Fitting a minibinder to an SRPBCC domain

How does a small protein grip a surface where charges of both signs lie among scattered nonpolar side chains? That is the problem posed by this site, mostly strands and loops, on an SRPBCC domain-containing protein from Chloroflexota. Every structure and effect on binding here is a computed estimate, and none has been measured.

The target sequence is: MTNQTPVGKTKTQGWEIGVRRTFPVSPEQAWAVLMTSPGLDCWLGDGAEPPFKKGDTFITEDGTCGEIRSASEGDLVRMRWQPRGWNFESTLQLRVIPARTGAIISIHHEMLQNQEQREAMRQHWTEVMDKLADLMQSVRR

The starting minibinder, 91 residues long, is: GLTRLERRLLRKFRRLIARGSEAAYDHIQVILLRQAGRLSKAQIRSLARRARQLLREHFPNADYDFEFDQEALEAARAAGDYYDFDDDDFQ

Co-folded model of the target and the binder:
């Protein structure tokens, strides 16, 4: 018998999706864009107040609430993430990873309920990455 | 044989992977980048190969092939920087 699981489903963490993209900016510049407006607004929303530390909570203007699980400045933030209308918690992780010609921004979303939601979040984070790419064009490498 | 540092890194990679999320791939690449200044070119290639094998074995249905950015790893090695990885980053 095979113990195969579908793509994007974990045995212990529900459904997950990762979206990543390389940007022609330094890791430090990528982090700065992510942690200030308008970049912060693109992926998280107004009302969260970086720099983040473990235990911080927030509610954004559009009703997303959450709690910071882990934070390492310039590197990673991992949080509970629950937009308005959801009756469950998810886990969101945002990370900046050095690359030869710039920086990778990686968004990893866990504890999703089903495959349809996973695919909806893939589209959402892809659109966020497109917006971030526009912002990154104005930032020197 | 593997050095003491290499054995410690592989143990950490196994622990990250065992948590059951493909996010382990990103964590492992960051660890390799941060430790690269303490490793030879051959050690980096060997660790990356071993980590990729572990990831593929644990996540056989993932969308990724788990290739590591060898150009970034070599640049980090040449720079000589490193620091310890905080396991709490994965919580």
């Amino acid at each position: 018998m095979t113990n195969q699981t579908p793509v994007g489903k974990t045995k212990t963490q529900g459904w997950e999706i990762g979206v990543r993209r390389t940007f022609p900016v330094s890791p430090e510049q990528a982090w700065a864009v992510l942690m200030t407006s308008p970049g912060l607004d693109c992926w998280l929303g107004d009302g969260a107040e970086p720099p983040f530390k473990k235990g911080d909570t927030f509610i954004t203007e559009d009703g997303t609430c959450g709690e910071i699980r882990s934070a390492s400045e310039g590197d990673l933030v991992r949080m509970r993430w629950q937009p308005r209308g959801w009756n469950f918690e998810s886990t969101l992780q945002l990370r900046v990873i050095p690359a030869r010609t710039g920086a990778i921004i990686s968004i990893h979303h866990e504890m999703l309920q089903n495959q349809e939601q996973r695919e909806a979040m893939r589209q959402h984070w892809t659109e966020v990455m497109d917006k971030l790419a526009d912002l990154m064009q104005s930032v020197r490498r | 044989g593997l050095t003491r540092l290499e054995r410690r890194l592989l143990r950490k990679f196994r622990r990250l992977i065992a948590r059951g999320s493909e996010a382990a791939y990103d964590h492992i690449q960051v660890i390799l980048l941060r430790q690269a200044g303490r490793l030879s070119k051959a050690q980096i290639r060997s660790l990356a190969r071993r980590a990729r094998q572990l990831l593929r074995e644990h996540f056989p249905n993932a969308d990724y092939d788990f290739e590591f950015d060898q150009e970034a790893l070599e640049a980090a090695r040449a720079a000589g920087d490193y620091y310890d990885f905080d396991d709490d980053d994965f919580q």

The binder's second helix lies against the target's strands, near Glu16, Arg20, Arg95, Ile97 and His108. Each variant is made from, and compared with, the best design so far, called the template. Replacements are always in the binder.

Would Y83D be considered an affinity-maturing change? Yes, predicted affinity improves. Neither tyrosine nor aspartate at this loop position keeps a steady hold on the target, so the contacts do not explain the gain. Asp83 enters the template.

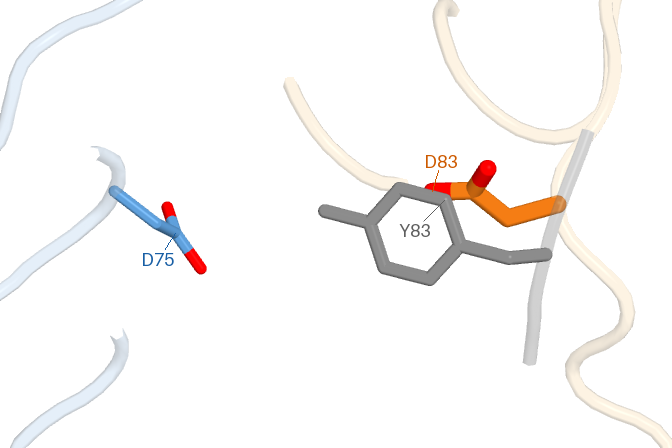
Y83D with the target's Asp75, showing the old side chain in gray, the new one in orange and target residues in blue. Only one of the repeated predictions is pictured each time, with dashes for its possible hydrogen bonds; the discussion ignores those that don't recur across predictions.

Is Q29F likely to strengthen binding? No, it is predicted to weaken it greatly. Gln29, in the second helix, only grazes the target's Ile97. A phenyl ring might seem a good partner for isoleucine, but the variant cannot be placed reliably on the target. Perhaps the ring is too bulky for this spot.

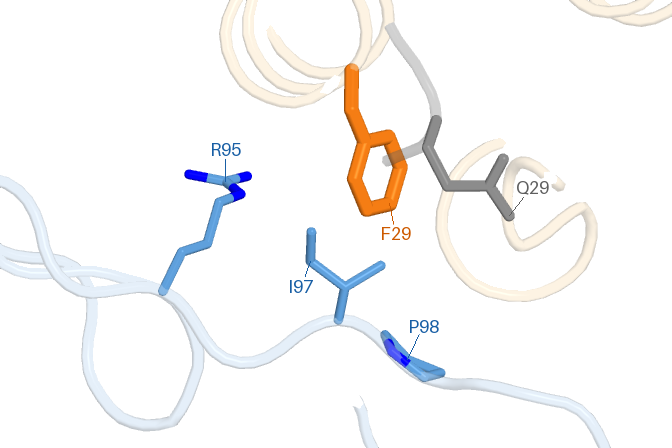
Q29F with the target's Arg95, Ile97 and Pro98.

With R34L/E71L, does the binder become less sticky toward the target? Yes, far less in the prediction, and no dependable complex emerges. In the template, Arg34 of the second helix forms a salt bridge with the target's Asp75, while Glu71 of the fourth rests against the target's Arg100. Leucine can complement neither charge, though either replacement could be responsible.

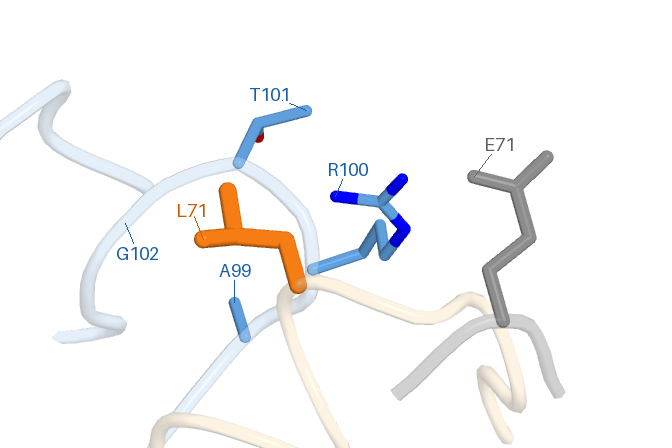
E71L, overlaid on the template's pose, with the target's Ala99, Arg100, Thr101 and Gly102.

Does Q29E/S40T/D65P stand to gain or lose affinity? It is expected to gain. Glu29 settles against the target's Ile97 and forms a salt bridge with its Arg20, which neutral glutamine could not do. The target's His108 also trades a hydrogen bond with the binder's Ser21 for one with Asp26, and gains contact with Tyr64. Loop positions 40 and 65 have no lasting target contact before or after. The salt bridge is a plausible cause, but it is not tested alone. All three replacements carry forward.

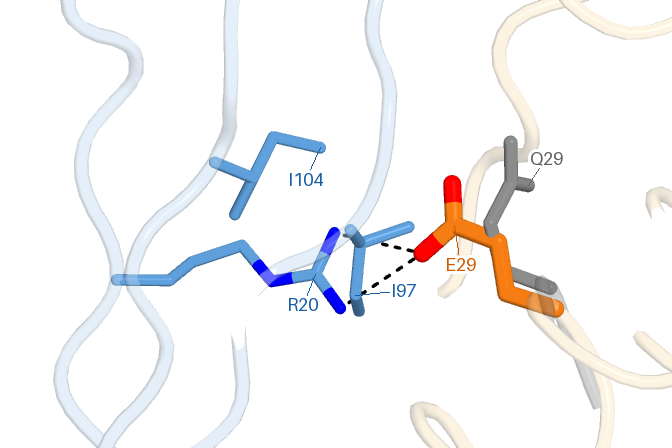
Q29E with the target's Arg20, Ile97 and Ile104.

Would F66K mature affinity? No, computed affinity erodes sharply. Phe66 sits in a loop with no steady target contact, yet with lysine there the binding mode becomes uncertain. The ring may support the binder's own structure.

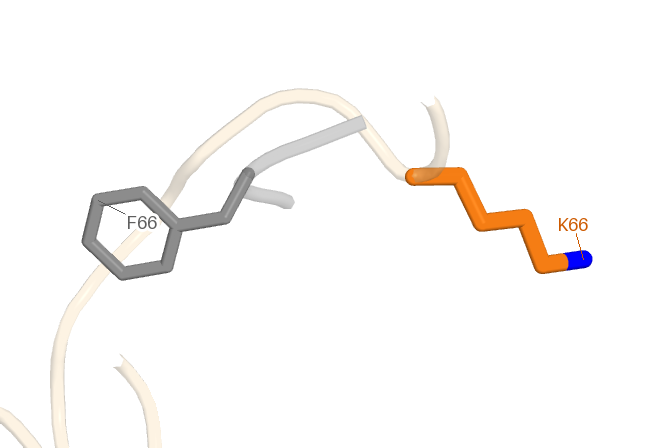
F66K overlaid on the template's pose, with no target residue close enough to draw.

Should we expect Q53R/A62S/D81V to strengthen binding? No, the predicted effect is about neutral. Position 53, in the third helix, and loop positions 62 and 81 engage the target in neither form. Elsewhere, the binder's Arg19 gains a backbone hydrogen bond to the target's Thr12, while Tyr64 loses its hydrogen bonds to the target's Gly18 and Val19 backbone and its packing against Arg20. The template stays.

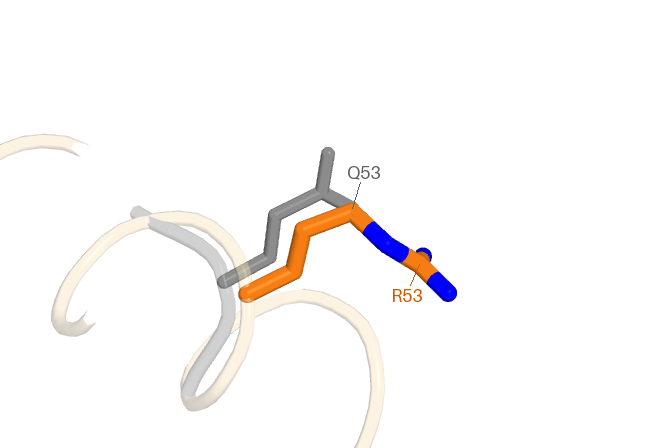
Q53R, with no target residue near enough to show.

Does A48L/Q53R make the binder less sticky? No, it is modelled as about equally sticky. Both positions lie in the third helix and stay off the target. The binder's Tyr64 loses the same contacts again, which suggests that they are dispensable. Neither replacement is kept.

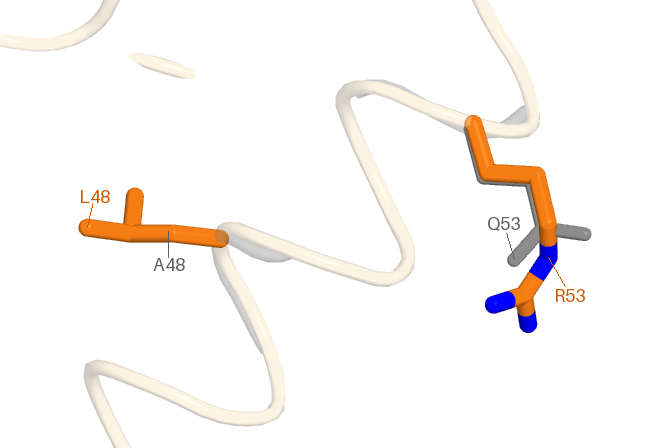
A48L/Q53R, with no target residue within drawing range.

Is E29S/A75P likely to gain or lose affinity? It is predicted to lose a great deal. Ser29 still touches the target's Ile97 but gives up the salt bridge to Arg20. Position 75 has no target contact, but proline there may distort the binder's fourth helix. The binder shifts, again shedding those Tyr64 contacts, and new ones, including a salt bridge from its Asp89 to the target's Arg78, evidently do not compensate. The two replacements' effects cannot be separated.

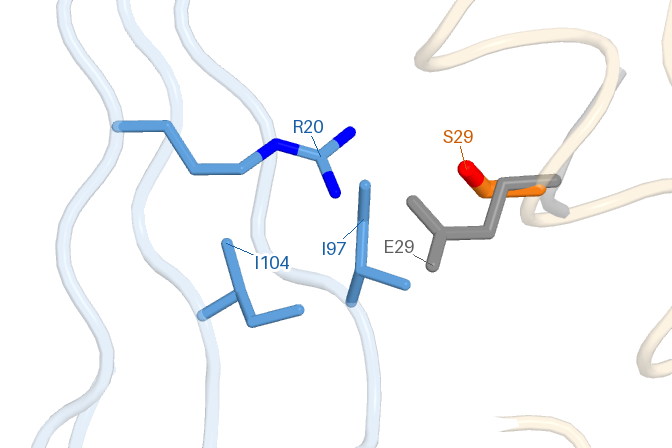
E29S with the target's Arg20, Ile97 and Ile104.

Would D69W count as affinity maturation? No, predicted affinity drops steeply. Asp69, in a loop, hydrogen-bonds to the backbone of the target's Arg100. Tryptophan replaces that small acceptor with a large ring and leaves no trustworthy pose. The bulk could matter as much as the missing bond.

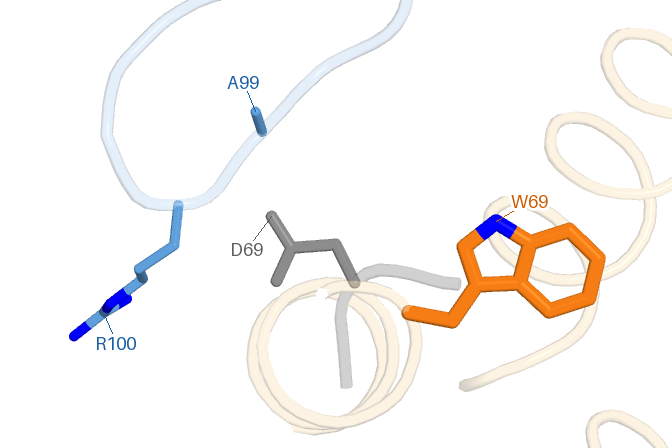
D69W, overlaid on the template's pose, with the target's Ala99 and Arg100.

Is A23V likely to tighten binding? No, it is expected to weaken it. Alanine and valine both lean on the target's His108 from the second helix. With valine, however, the binder's Asp26 loses its hydrogen bond to that histidine. Tyr64 also loses its bonds to the target's backbone and Arg19 gains one to the target's Thr12, but both shifts have appeared without a penalty. The branched side chain probably crowds a snug spot.

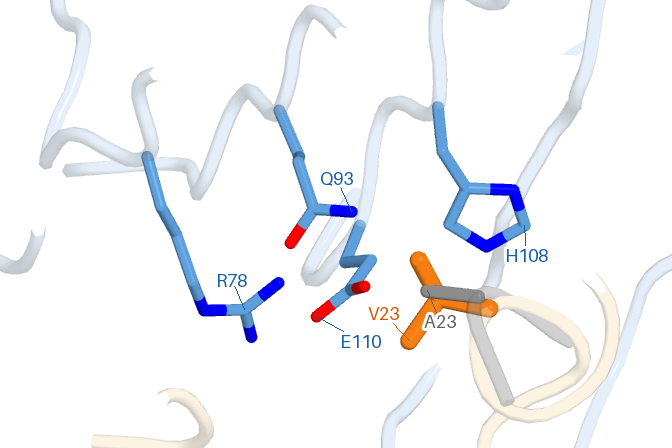
A23V with the target's Arg78, Gln93, His108 and Glu110.

With R4P, does the binder lose stickiness? No, it is predicted to become stickier. Position 4, in the first helix, makes no regular target contact as either residue, so the interface offers no explanation. Proline is often tolerated near the start of a helix and might steady this one. Pro4 joins the template.

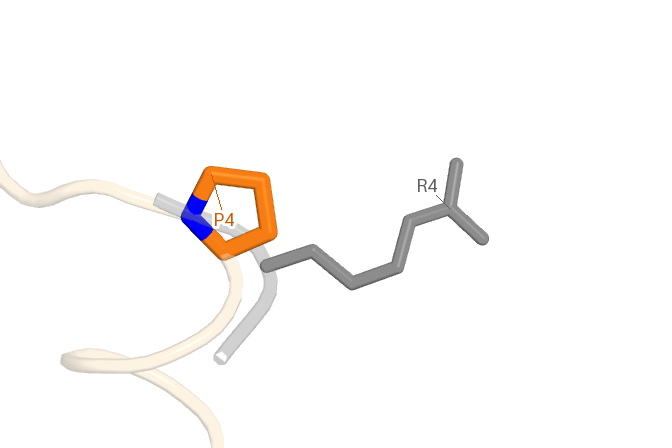
R4P, with no target residue close enough to draw.

On this updated template, does F66K gain or lose affinity? It loses heavily in the prediction, as before. Phe66 still has no stable target contact, and the lysine variant again cannot be positioned with confidence. The repeat supports a structural role for the ring.

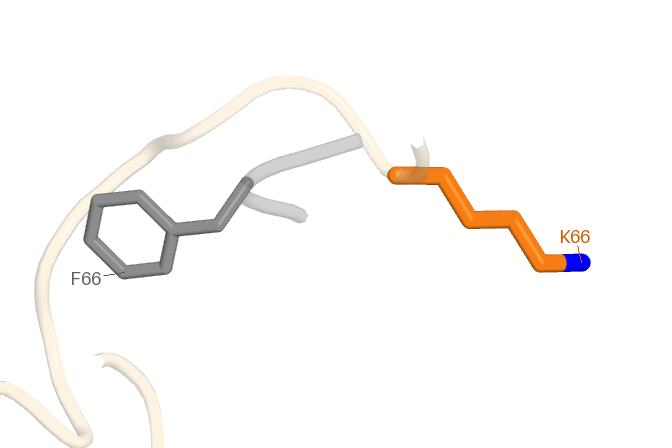
F66K overlaid on the updated template's pose, with no target residue near enough to show.

Would E22R be an affinity-maturing replacement? No, modelled affinity falls a long way. Glu22, in the second helix, lies against the target's Glu16 and makes a backbone hydrogen bond to it, despite their like charges. Reversing the charge looks attractive, but arginine yields no reliable complex. It may be too long, or be repelled by the target's nearby Arg118.

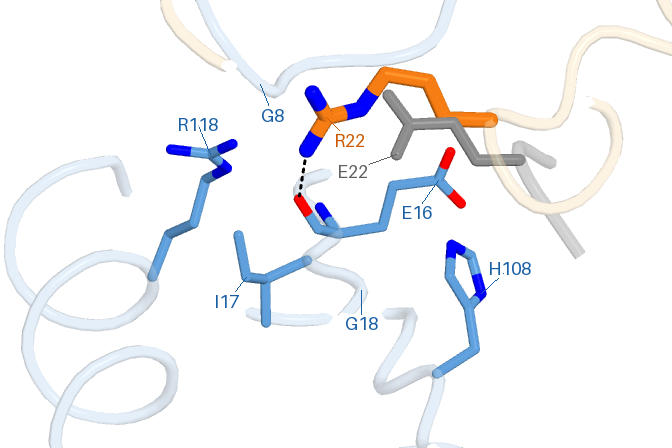
E22R with the target's Gly8, Glu16, Ile17, Gly18, His108 and Arg118.

Is N61D/A72S likely to strengthen binding? No, much weaker binding is predicted. Asn61, in a loop, hydrogen-bonds to the backbone of the target's Thr5 and touches its Val7. Aspartate, lacking the amide's hydrogen-bond donor, keeps neither contact. In the fourth helix, Ala72 rests on the target's Ala99, which serine only brushes. The pose moves, and the binder's Asp69 loses its bond to the target's Arg100. Either replacement could drive the loss.

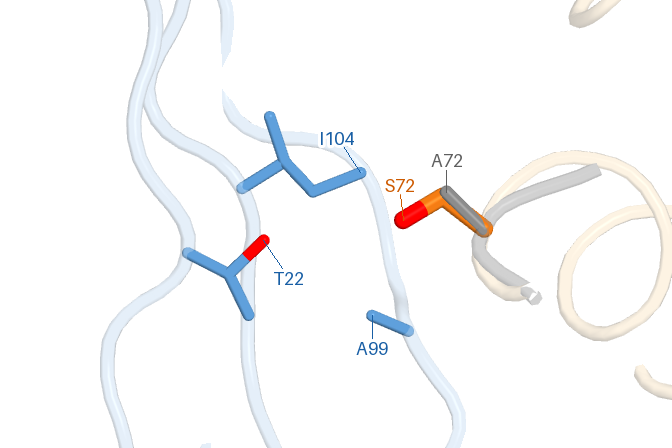
A72S, with the template overlaid on the variant's pose, beside the target's Thr22, Ala99 and Ile104.

Does V30W leave the binder less sticky? Yes, it is computed to be far less so. Val30, in the second helix, nestles against the target's Arg95 and Ile97. With tryptophan, no convincing arrangement is found, presumably because the indole overfills a space suited to valine.

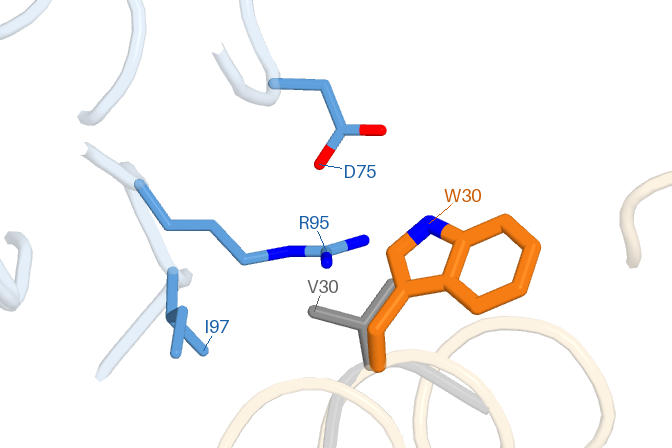
V30W, overlaid on the template's pose, with the target's Asp75, Arg95 and Ile97.

Does E22Q/A62S stand to gain or lose affinity? A gain is predicted. Gln22 keeps glutamate's backbone hydrogen bond and packing with the target's Glu16, removes the like-charge pairing, and also touches its His108. Position 62 stays off the target. The binder's Ser21, His27 and Asn61 add contacts with the target's Glu110, Gln93 and Thr5, respectively. The binder's Asp69 and Ala72 let go of the target's Arg100 and Ala99, so those contacts appear optional. Relieving repulsion without adding bulk is a reasonable explanation, although Ser62 may contribute. Both replacements are kept.

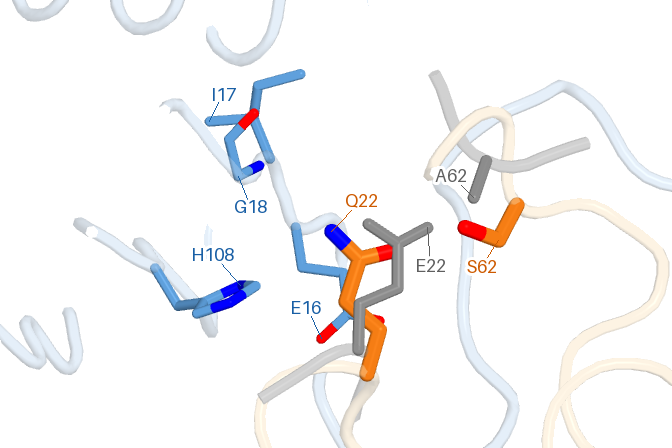
E22Q/A62S with the target's Glu16, Ile17, Gly18 and His108.

This variant is the best overall. It carries R4P/E22Q/Q29E/S40T/A62S/D65P/Y83D, has a confidently modelled interface, and is predicted to bind far better than the starting design.

Its sequence is: GLTPLERRLLRKFRRLIARGSQAAYDHIEVILLRQAGRLTKAQIRSLARRARQLLREHFPNSDYPFEFDQEALEAARAAGDYDDFDDDDFQ

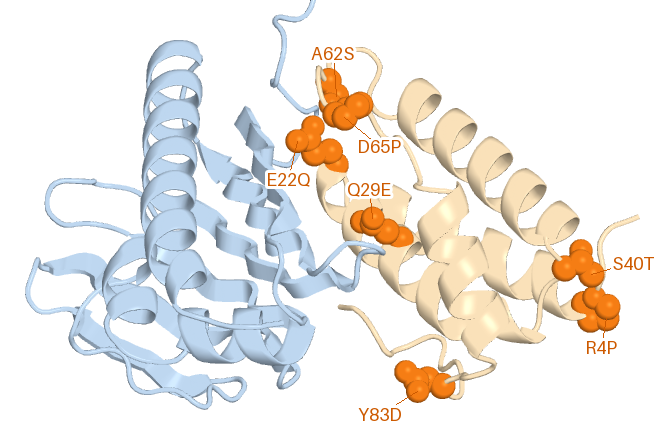
The whole final complex, with the target pale blue, the binder pale orange and side chains that differ from the start as orange spheres.

What, then, does this target want? The predictions favor a closely fitted second helix in the binder. Acidic Asp26 and Glu29 pair with the target's Arg20, and basic Arg34 with its Asp75. Small Ala23 meets the target's His108, and compact Val30 its Arg95 and Ile97. Polar Ser21 and Gln22 suit the patch around the target's Glu16 and Glu110, while His27 hydrogen-bonds to its Gln93 and Arg95. Outside that helix, the binder's Asn61 and Tyr64 add polar and packing contacts, and Asp63 and Glu71 pair with the target's Arg118 and Arg100.

The predictions disfavor large aromatic rings at binder positions 29, 30 and 69, valine at 23, arginine at 22 and lysine in place of Phe66. Less certainly, since they come only in pairs, they also argue against leucine at 34 and 71, serine at 29 with proline at 75, and aspartate at 61 with serine at 72. Overall they favor matching charges without adding bulk, and the predicted gains from Asp83 and Pro4 suggest that positions off the interface deserve attention too.